User: A phenylalanine sits on a helix of this bacterial TetR family transcriptional regulator, amid hydrophobic and charged side chains. How does the minibinder meet it?

Target: MARRADTTPRKRPSQRRAQDTVDAILDATAHILVRDGYDALSTNRVAERAGVSIGSLYQYFPNKESLVGELVDRHSAFLFQMVVDTFAAMSDHAPRTVAGALVSAMIASKRERPKLAKVLREQIPRTGRLARYEQELDRVIDIAKAYLDAHCALLRVEDTRLAAFVAVHMVDALTHAVTTQRRETDDEEMVRTITDVVTRYLLKD

Starting binder: MPELSPEQKEARRRFHGKRKAKRALKEFLAIVKIMVNMIIVSLKKGNDLKIVEDQINLIKKHEKEFIEELEEILKEVKG

In silico complex, binder last:
Amino acid sequence: MARRADTTPRKRPSQRRAQDTVDAILDATAHILVRDGYDALSTNRVAERAGVSIGSLYQYFPNKESLVGELVDRHSAFLFQMVVDTFAAMSDHAPRTVAGALVSAMIASKRERPKLAKVLREQIPRTGRLARYEQELDRVIDIAKAYLDAHCALLRVEDTRLAAFVAVHMVDALTHAVTTQRRETDDEEMVRTITDVVTRYLLKD
Amino acid sequence: MPELSPEQKEARRRFHGKRKAKRALKEFLAIVKIMVNMIIVSLKKGNDLKIVEDQINLIKKHEKEFIEELEEILKEVKG
């Protein structure tokens, strides 16, 4: 009973250990979702696969909707960050070049985990994330509008908010369809084609 | 399902609030950075100042949304 010398604040939670636990839980959630679908997902199965106690899981996630919702949030944040990074790097570039970079980046991103991306998109309403998804798209539309306004001399369109809305939805829907319905060997051609469609709509000439 | 203590329930709310606030800040700063760059591009090109006003108004919209999100996070943490 010589534990008096151990005065460490080891009882303090480790931010790194908590993050490792959350990551394990979410990896297990993603695996079960892809393999077995949403209806087979349960907090007990996630805890078992993640190698954590059910009590530990509940400290972070009260139900399976919150597990899937966090995956949706992370996927959305990843896609949003890529859009932001592209515009930050290319704000002075011609719209055709920027559109091509965005289309290519969106396809590449969705190709990393295409089955997971498909499943997560289907689950957005069930997780209560529909309003957040729409808010994320609105933020992208605002960025696109600001970009179009800054390059207004090149545009055939006058209503840049409407044009940004159309372009953003067009790219999102088409890149989703490409990655879920066509082979990866088609991607180079699809990037060119989608870019052509968007720029024919937006640009003079 | 395991029953969490009141202390554990508050710790969970604080954990999620912290994560939400970090994400909200990251997104807000990214948007502002891009919007300011677009304003600079518009000024350099000699665009109509109405365009610059509209770009500033987009920044104001996102600032309002950011503050509202922080207020919602605080409400959720309080329970």

Expert: The binder's first helix lies across that residue, target Phe80, reaching from target Tyr60 to His151. Its second helix runs past target Asp142. All structures and binding effects here are computed estimates, with no experimental test behind them.

User: Swaps are in the binder, and their contact partners are in the target. What about methionine in place of Lys45 and lysine in place of Ile51?

Expert: Predicted affinity decreases sharply. In the parent, meaning the best design so far, Lys45 hydrogen-bonds to His151 and second-helix Ile51 rests against Asp149. This candidate has no reliable pose, so neither swap can be singled out.

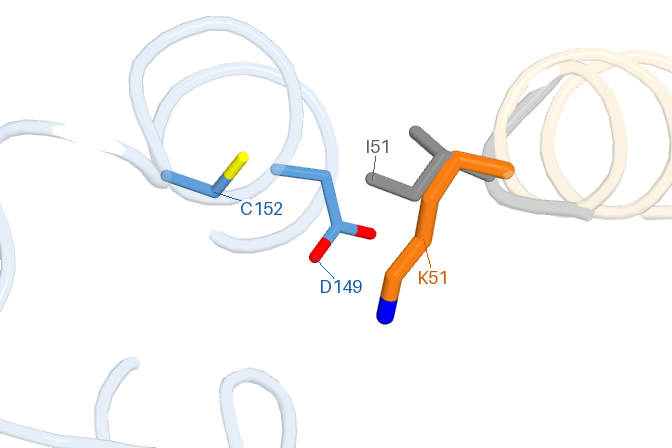
Lysine (orange) in place of Ile51 (gray), overlaid on the parent's pose, with target Asp149 and Cys152 (blue). These views use one predicted model apiece and draw its polar contacts as dashes; the text follows the consensus of the predictions, so the two can differ.

User: Methionine in place of Arg12 and tyrosine in place of Lys26?

Expert: Predicted binding is stronger, making this the parent. Early in the first helix, Met12 keeps arginine's contacts with Gln59 and Tyr60, an uncharged patch that may prefer a neutral partner. Lys26 only grazes Gln81, and Tyr26 finds no lasting contact. Either swap could be responsible.

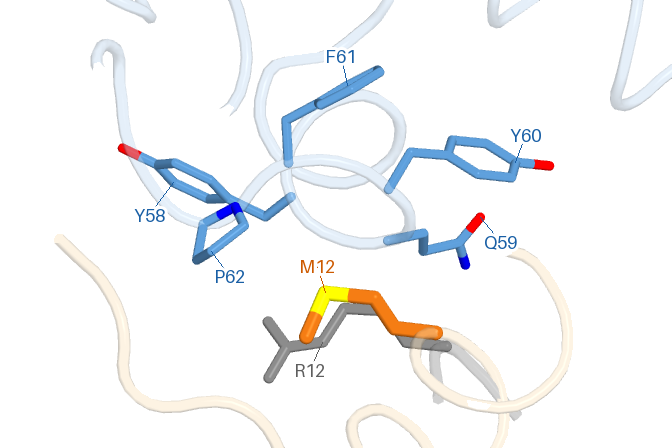
Methionine in place of Arg12, beside target Gln59 and Tyr60.

User: Methionine in place of Arg19 and asparagine in place of Tyr26?

Expert: Predicted affinity increases, and both swaps carry forward. Arg19 bonds with target Gln19 and Glu70 but sits near positive Arg74. Met19 simply leans on Glu70, while binder Arg23 inherits both the salt bridge and the proximity to Arg74. Less crowding of positive charge may help. Position 26 stays unengaged.

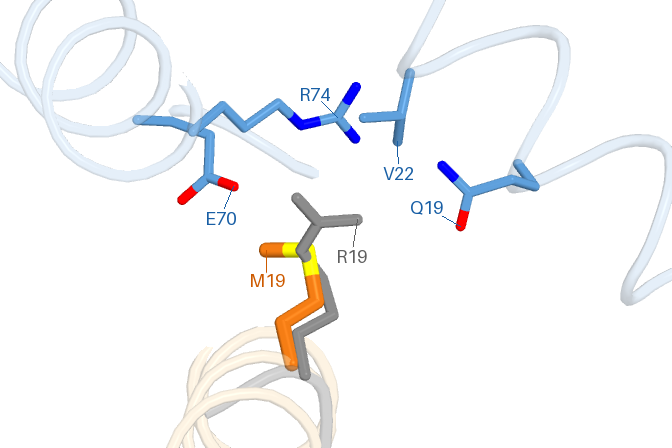
Methionine in place of Arg19, near target Gln19, Glu70 and Arg74.

User: Arginine in place of Glu27 and serine in place of Ala30?

Expert: The pair is predicted to be very harmful. Midway along the first helix, Glu27 lies against Phe80 and pairs with Arg139, while Ala30 touches Val84. No dependable pose emerges, but arginine plausibly repels the target's arginines, and polar serine may suit valine poorly.

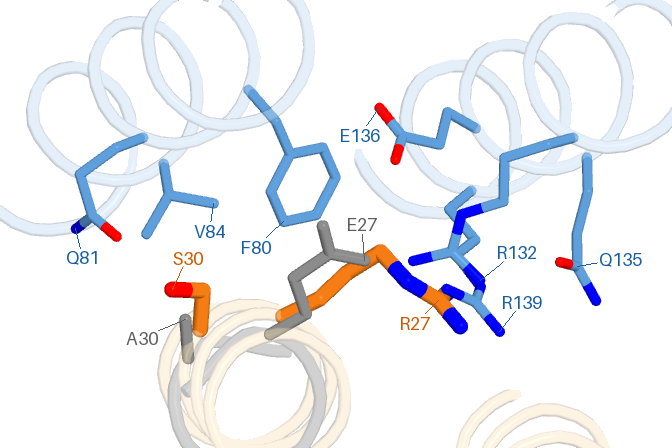
Arginine and serine in place of Glu27 and Ala30, overlaid on the parent's pose near target Phe80, Val84 and Arg139.

User: Histidine in place of Arg23 and tyrosine in place of Asn47?

Expert: Predicted binding is much weaker. His23 trades the Glu70 salt bridge for a hydrogen bond. In the loop between the helices, Asn47 hydrogen-bonds to the backbone of Asp149 and Ala150, whereas Tyr47 holds only Ala150. Both losses may contribute.

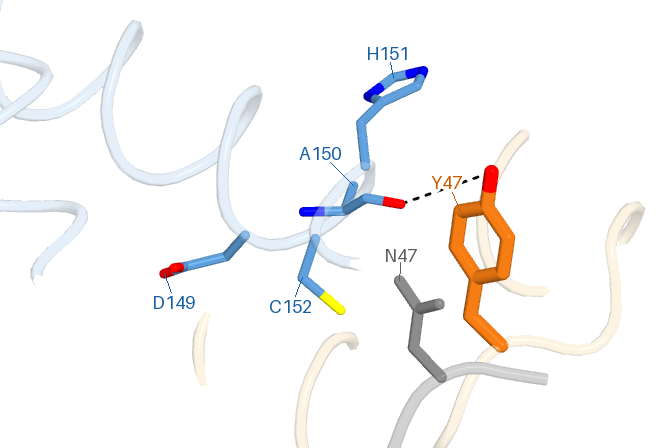
Tyrosine in place of Asn47, beside target Asp149 and Ala150.

User: Glutamate in place of both Ala30 and Ser42?

Expert: Predicted binding is greatly reduced. Glu30 still meets Val84, and Glu42 presses on Ala150, which serine only brushes. Putting charges against these nonpolar residues is probably costly. Binder Ile34 and Val41 also lose packing.

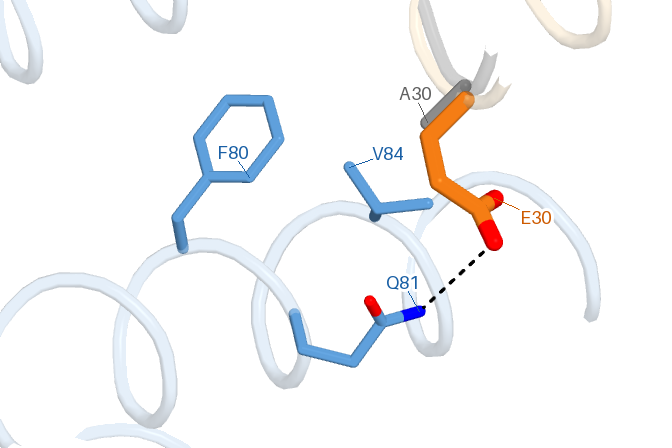
Glutamate in place of Ala30, near target Phe80 and Val84.

User: Tyrosine in place of Met38 and isoleucine in place of Ser42?

Expert: Predicted affinity decreases steeply. Met38 nestles among Ser91, Ala146 and Tyr147, but the candidate adopts a different pose, with Tyr38 over by Tyr58 and Tyr60, and Ile42 lacking a steady partner. The original site may not accommodate the added bulk.

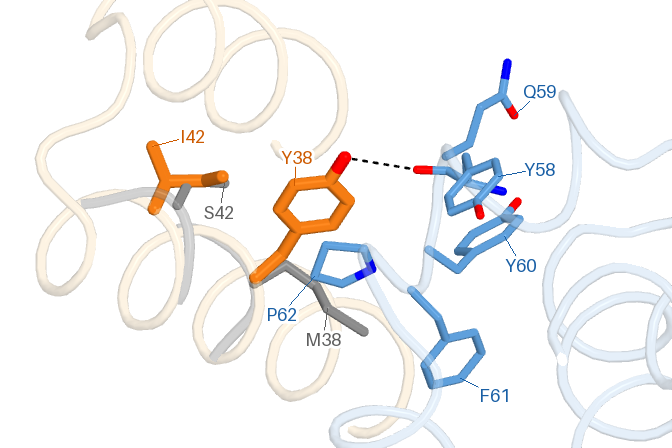
Tyrosine and isoleucine in place of Met38 and Ser42, with the parent overlaid on the candidate's pose, near target Tyr58 through Pro62.

User: Tyrosine in place of Val41 and alanine in place of Gln55?

Expert: Predicted binding is far weaker. Val41 fits against Ser91, Asp92 and Ala150, and second-helix Gln55 hydrogen-bonds to the Ala146 backbone. Tyrosine may be too large, and alanine cannot make that bond, though there is no trustworthy pose to check.

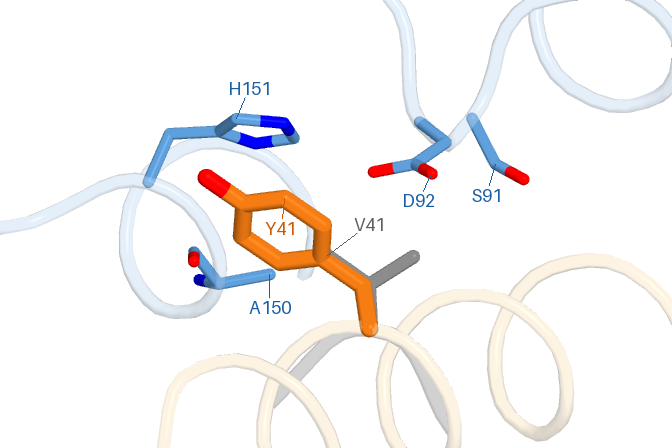
Tyrosine in place of Val41, overlaid on the parent's pose near target Ser91, Asp92 and Ala150.

User: Alanine in place of Ile34 and leucine in place of Met35?

Expert: Together they are predicted to be helpful, and this becomes the parent. Ala34 gives up Val84 and Phe87 but keeps Ala88 and Ile143, while Leu35 keeps Ile143 and leaves Asp142 and Ala146. Binder Ile31 now reaches Ile143, and binder Lys33 and Asn37 engage Ala88. A trimmer face may let the first helix settle closer.

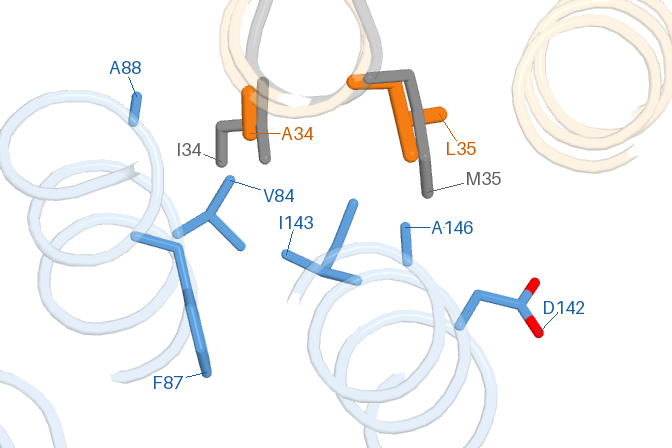
Alanine and leucine in place of Ile34 and Met35, near target Ala88 and Ile143.

User: Threonine in place of Gln8 and tyrosine in place of Leu35?

Expert: Predicted binding is reduced. Position 8 has no consistent contact either way. Tyr35 adds Ala146, but binder Ile31 and Ala34 both lose Ile143, suggesting that the ring wedges its neighbors away.

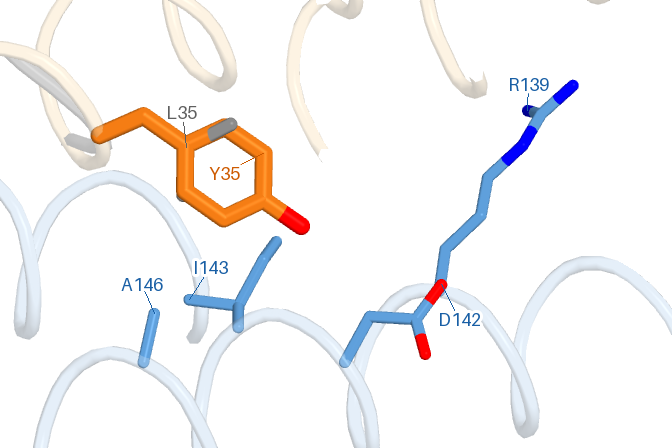
Tyrosine in place of Leu35, beside target Ile143 and Ala146.

User: Aspartate in place of Glu27 and phenylalanine in place of Ile31?

Expert: Predicted affinity decreases. Asp27 still touches Phe80 but loses the Arg139 salt bridge, perhaps for lack of reach. Phe31 keeps Ile143 while leaving Phe80 for Arg139 and Asp142, possibly a poorer hydrophobic fit.

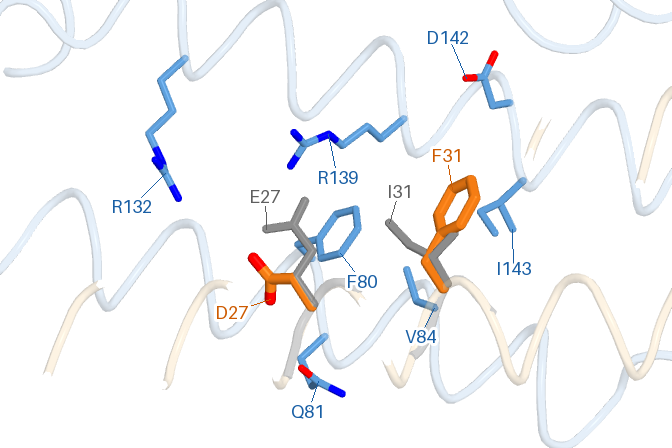
Aspartate and phenylalanine in place of Glu27 and Ile31, near target Phe80 and Arg139.

User: Histidine in place of Asn26 and valine in place of Glu65?

Expert: These swaps are predicted to be harmful. Position 26 skims Gln81 before and after. On the second helix, Val65 escapes repulsion from Asp138 but forfeits the Arg139 salt bridge, and binder Glu69 loses Arg132. The missing charge pairs are a likely cause.

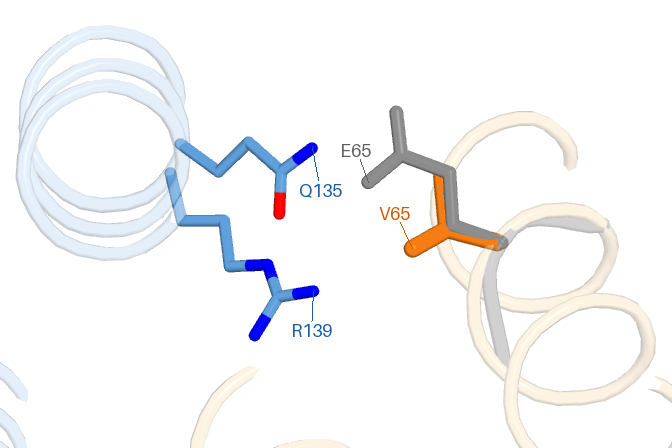
Valine in place of Glu65, beside target Gln135 and Arg139.

User: Serine in place of Pro2 and leucine in place of Lys45?

Expert: Predicted binding is severely reduced. In the parent, Pro2 rests on Tyr58 and Lys45 on His151, at opposite ends of the interface. The candidate cannot be placed with confidence, so contacts do not show which swap matters.

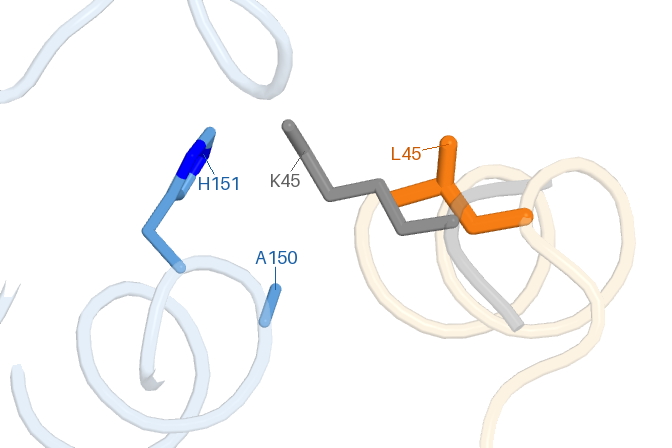
Leucine in place of Lys45, overlaid on the parent's pose near target Ala150 and His151.

User: Valine in place of Asn47 and lysine in place of Ile51?

Expert: Predicted binding is essentially unchanged, and the parent stays. Val47 exchanges hydrogen bonds to the target backbone for contact with Cys152, while Lys51 adds a possibly compensating salt bridge to Asp149. Tolerance of Lys51 here casts suspicion on Met45 in the first candidate, although the backgrounds differ.

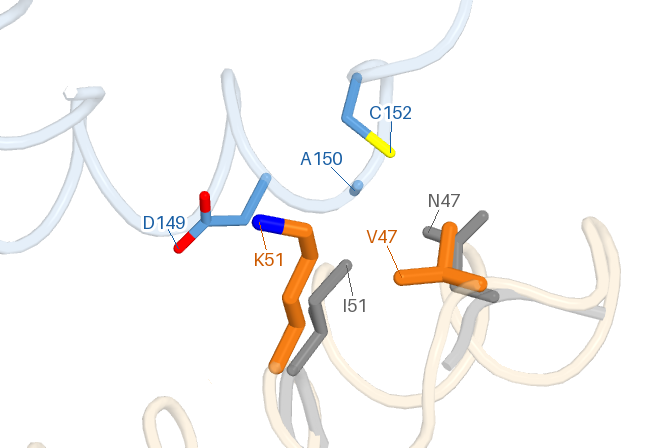
Valine and lysine in place of Asn47 and Ile51, near target Asp149 and Cys152.

User: Serine in place of Asn37 and aspartate in place of Glu65?

Expert: The pair is predicted to be harmless, with no clear gain, so the parent remains. Ser37 loses the hydrogen bond to the Ala88 backbone, Asp65 scarcely reaches Arg139, and binder Lys61 loses its Asp138 salt bridge. The contacts do not explain why this costs so little.

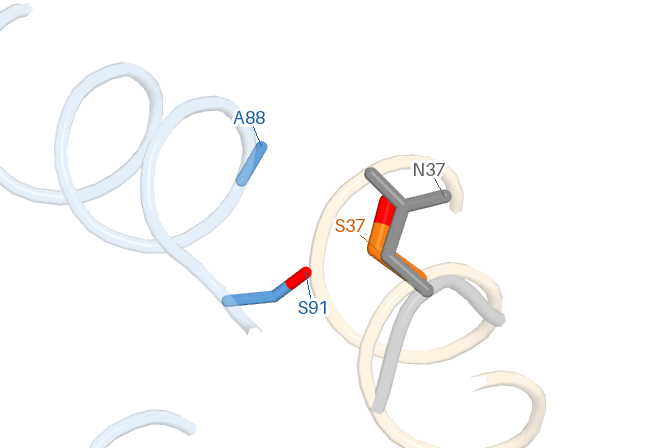
Serine in place of Asn37, beside target Ala88 and Ser91.

User: Which design comes out best overall?

Expert: It is this one: MPELSPEQKEAMRRFHGKMKAKRALNEFLAIVKALVNMIIVSLKKGNDLKIVEDQINLIKKHEKEFIEELEEILKEVKG

It carries methionine in place of both Arg12 and Arg19, asparagine in place of Lys26, alanine in place of Ile34 and leucine in place of Met35. Predicted binding is much stronger than at the start, with a confidently modeled interface.

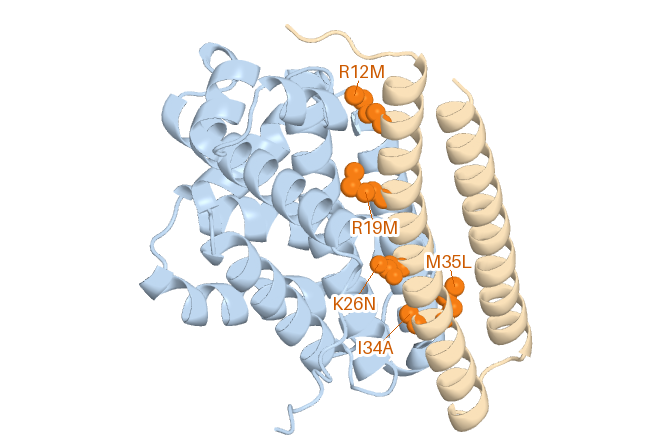
The final complex, with the target pale blue, the binder pale orange and side chains that differ from the start as orange spheres.

User: What does this target want from a binder?

Expert: The predictions favor a compact hydrophobic face, formed by binder Ala30, Ile31, Ala34, Leu35, Met38 and Val41, against the target surface around Phe80, Val84, Ile143 and Ala150. Nearer the binder's N-terminus, they favor methionines at 12 and 19, with Arg23 pairing with target Glu70. Binder Glu27 and acidic residues at 65 and 69 suit target Arg139 and Arg132, while binder Lys45 and Gln55 look worth keeping beside target His151 and Ala146.

The predictions argue against aromatic bulk at binder positions 31, 35, 38, 41 and 47, polar side chains at 30, and positive charge at 27. Because every candidate combines two swaps, each single-position preference remains an inference.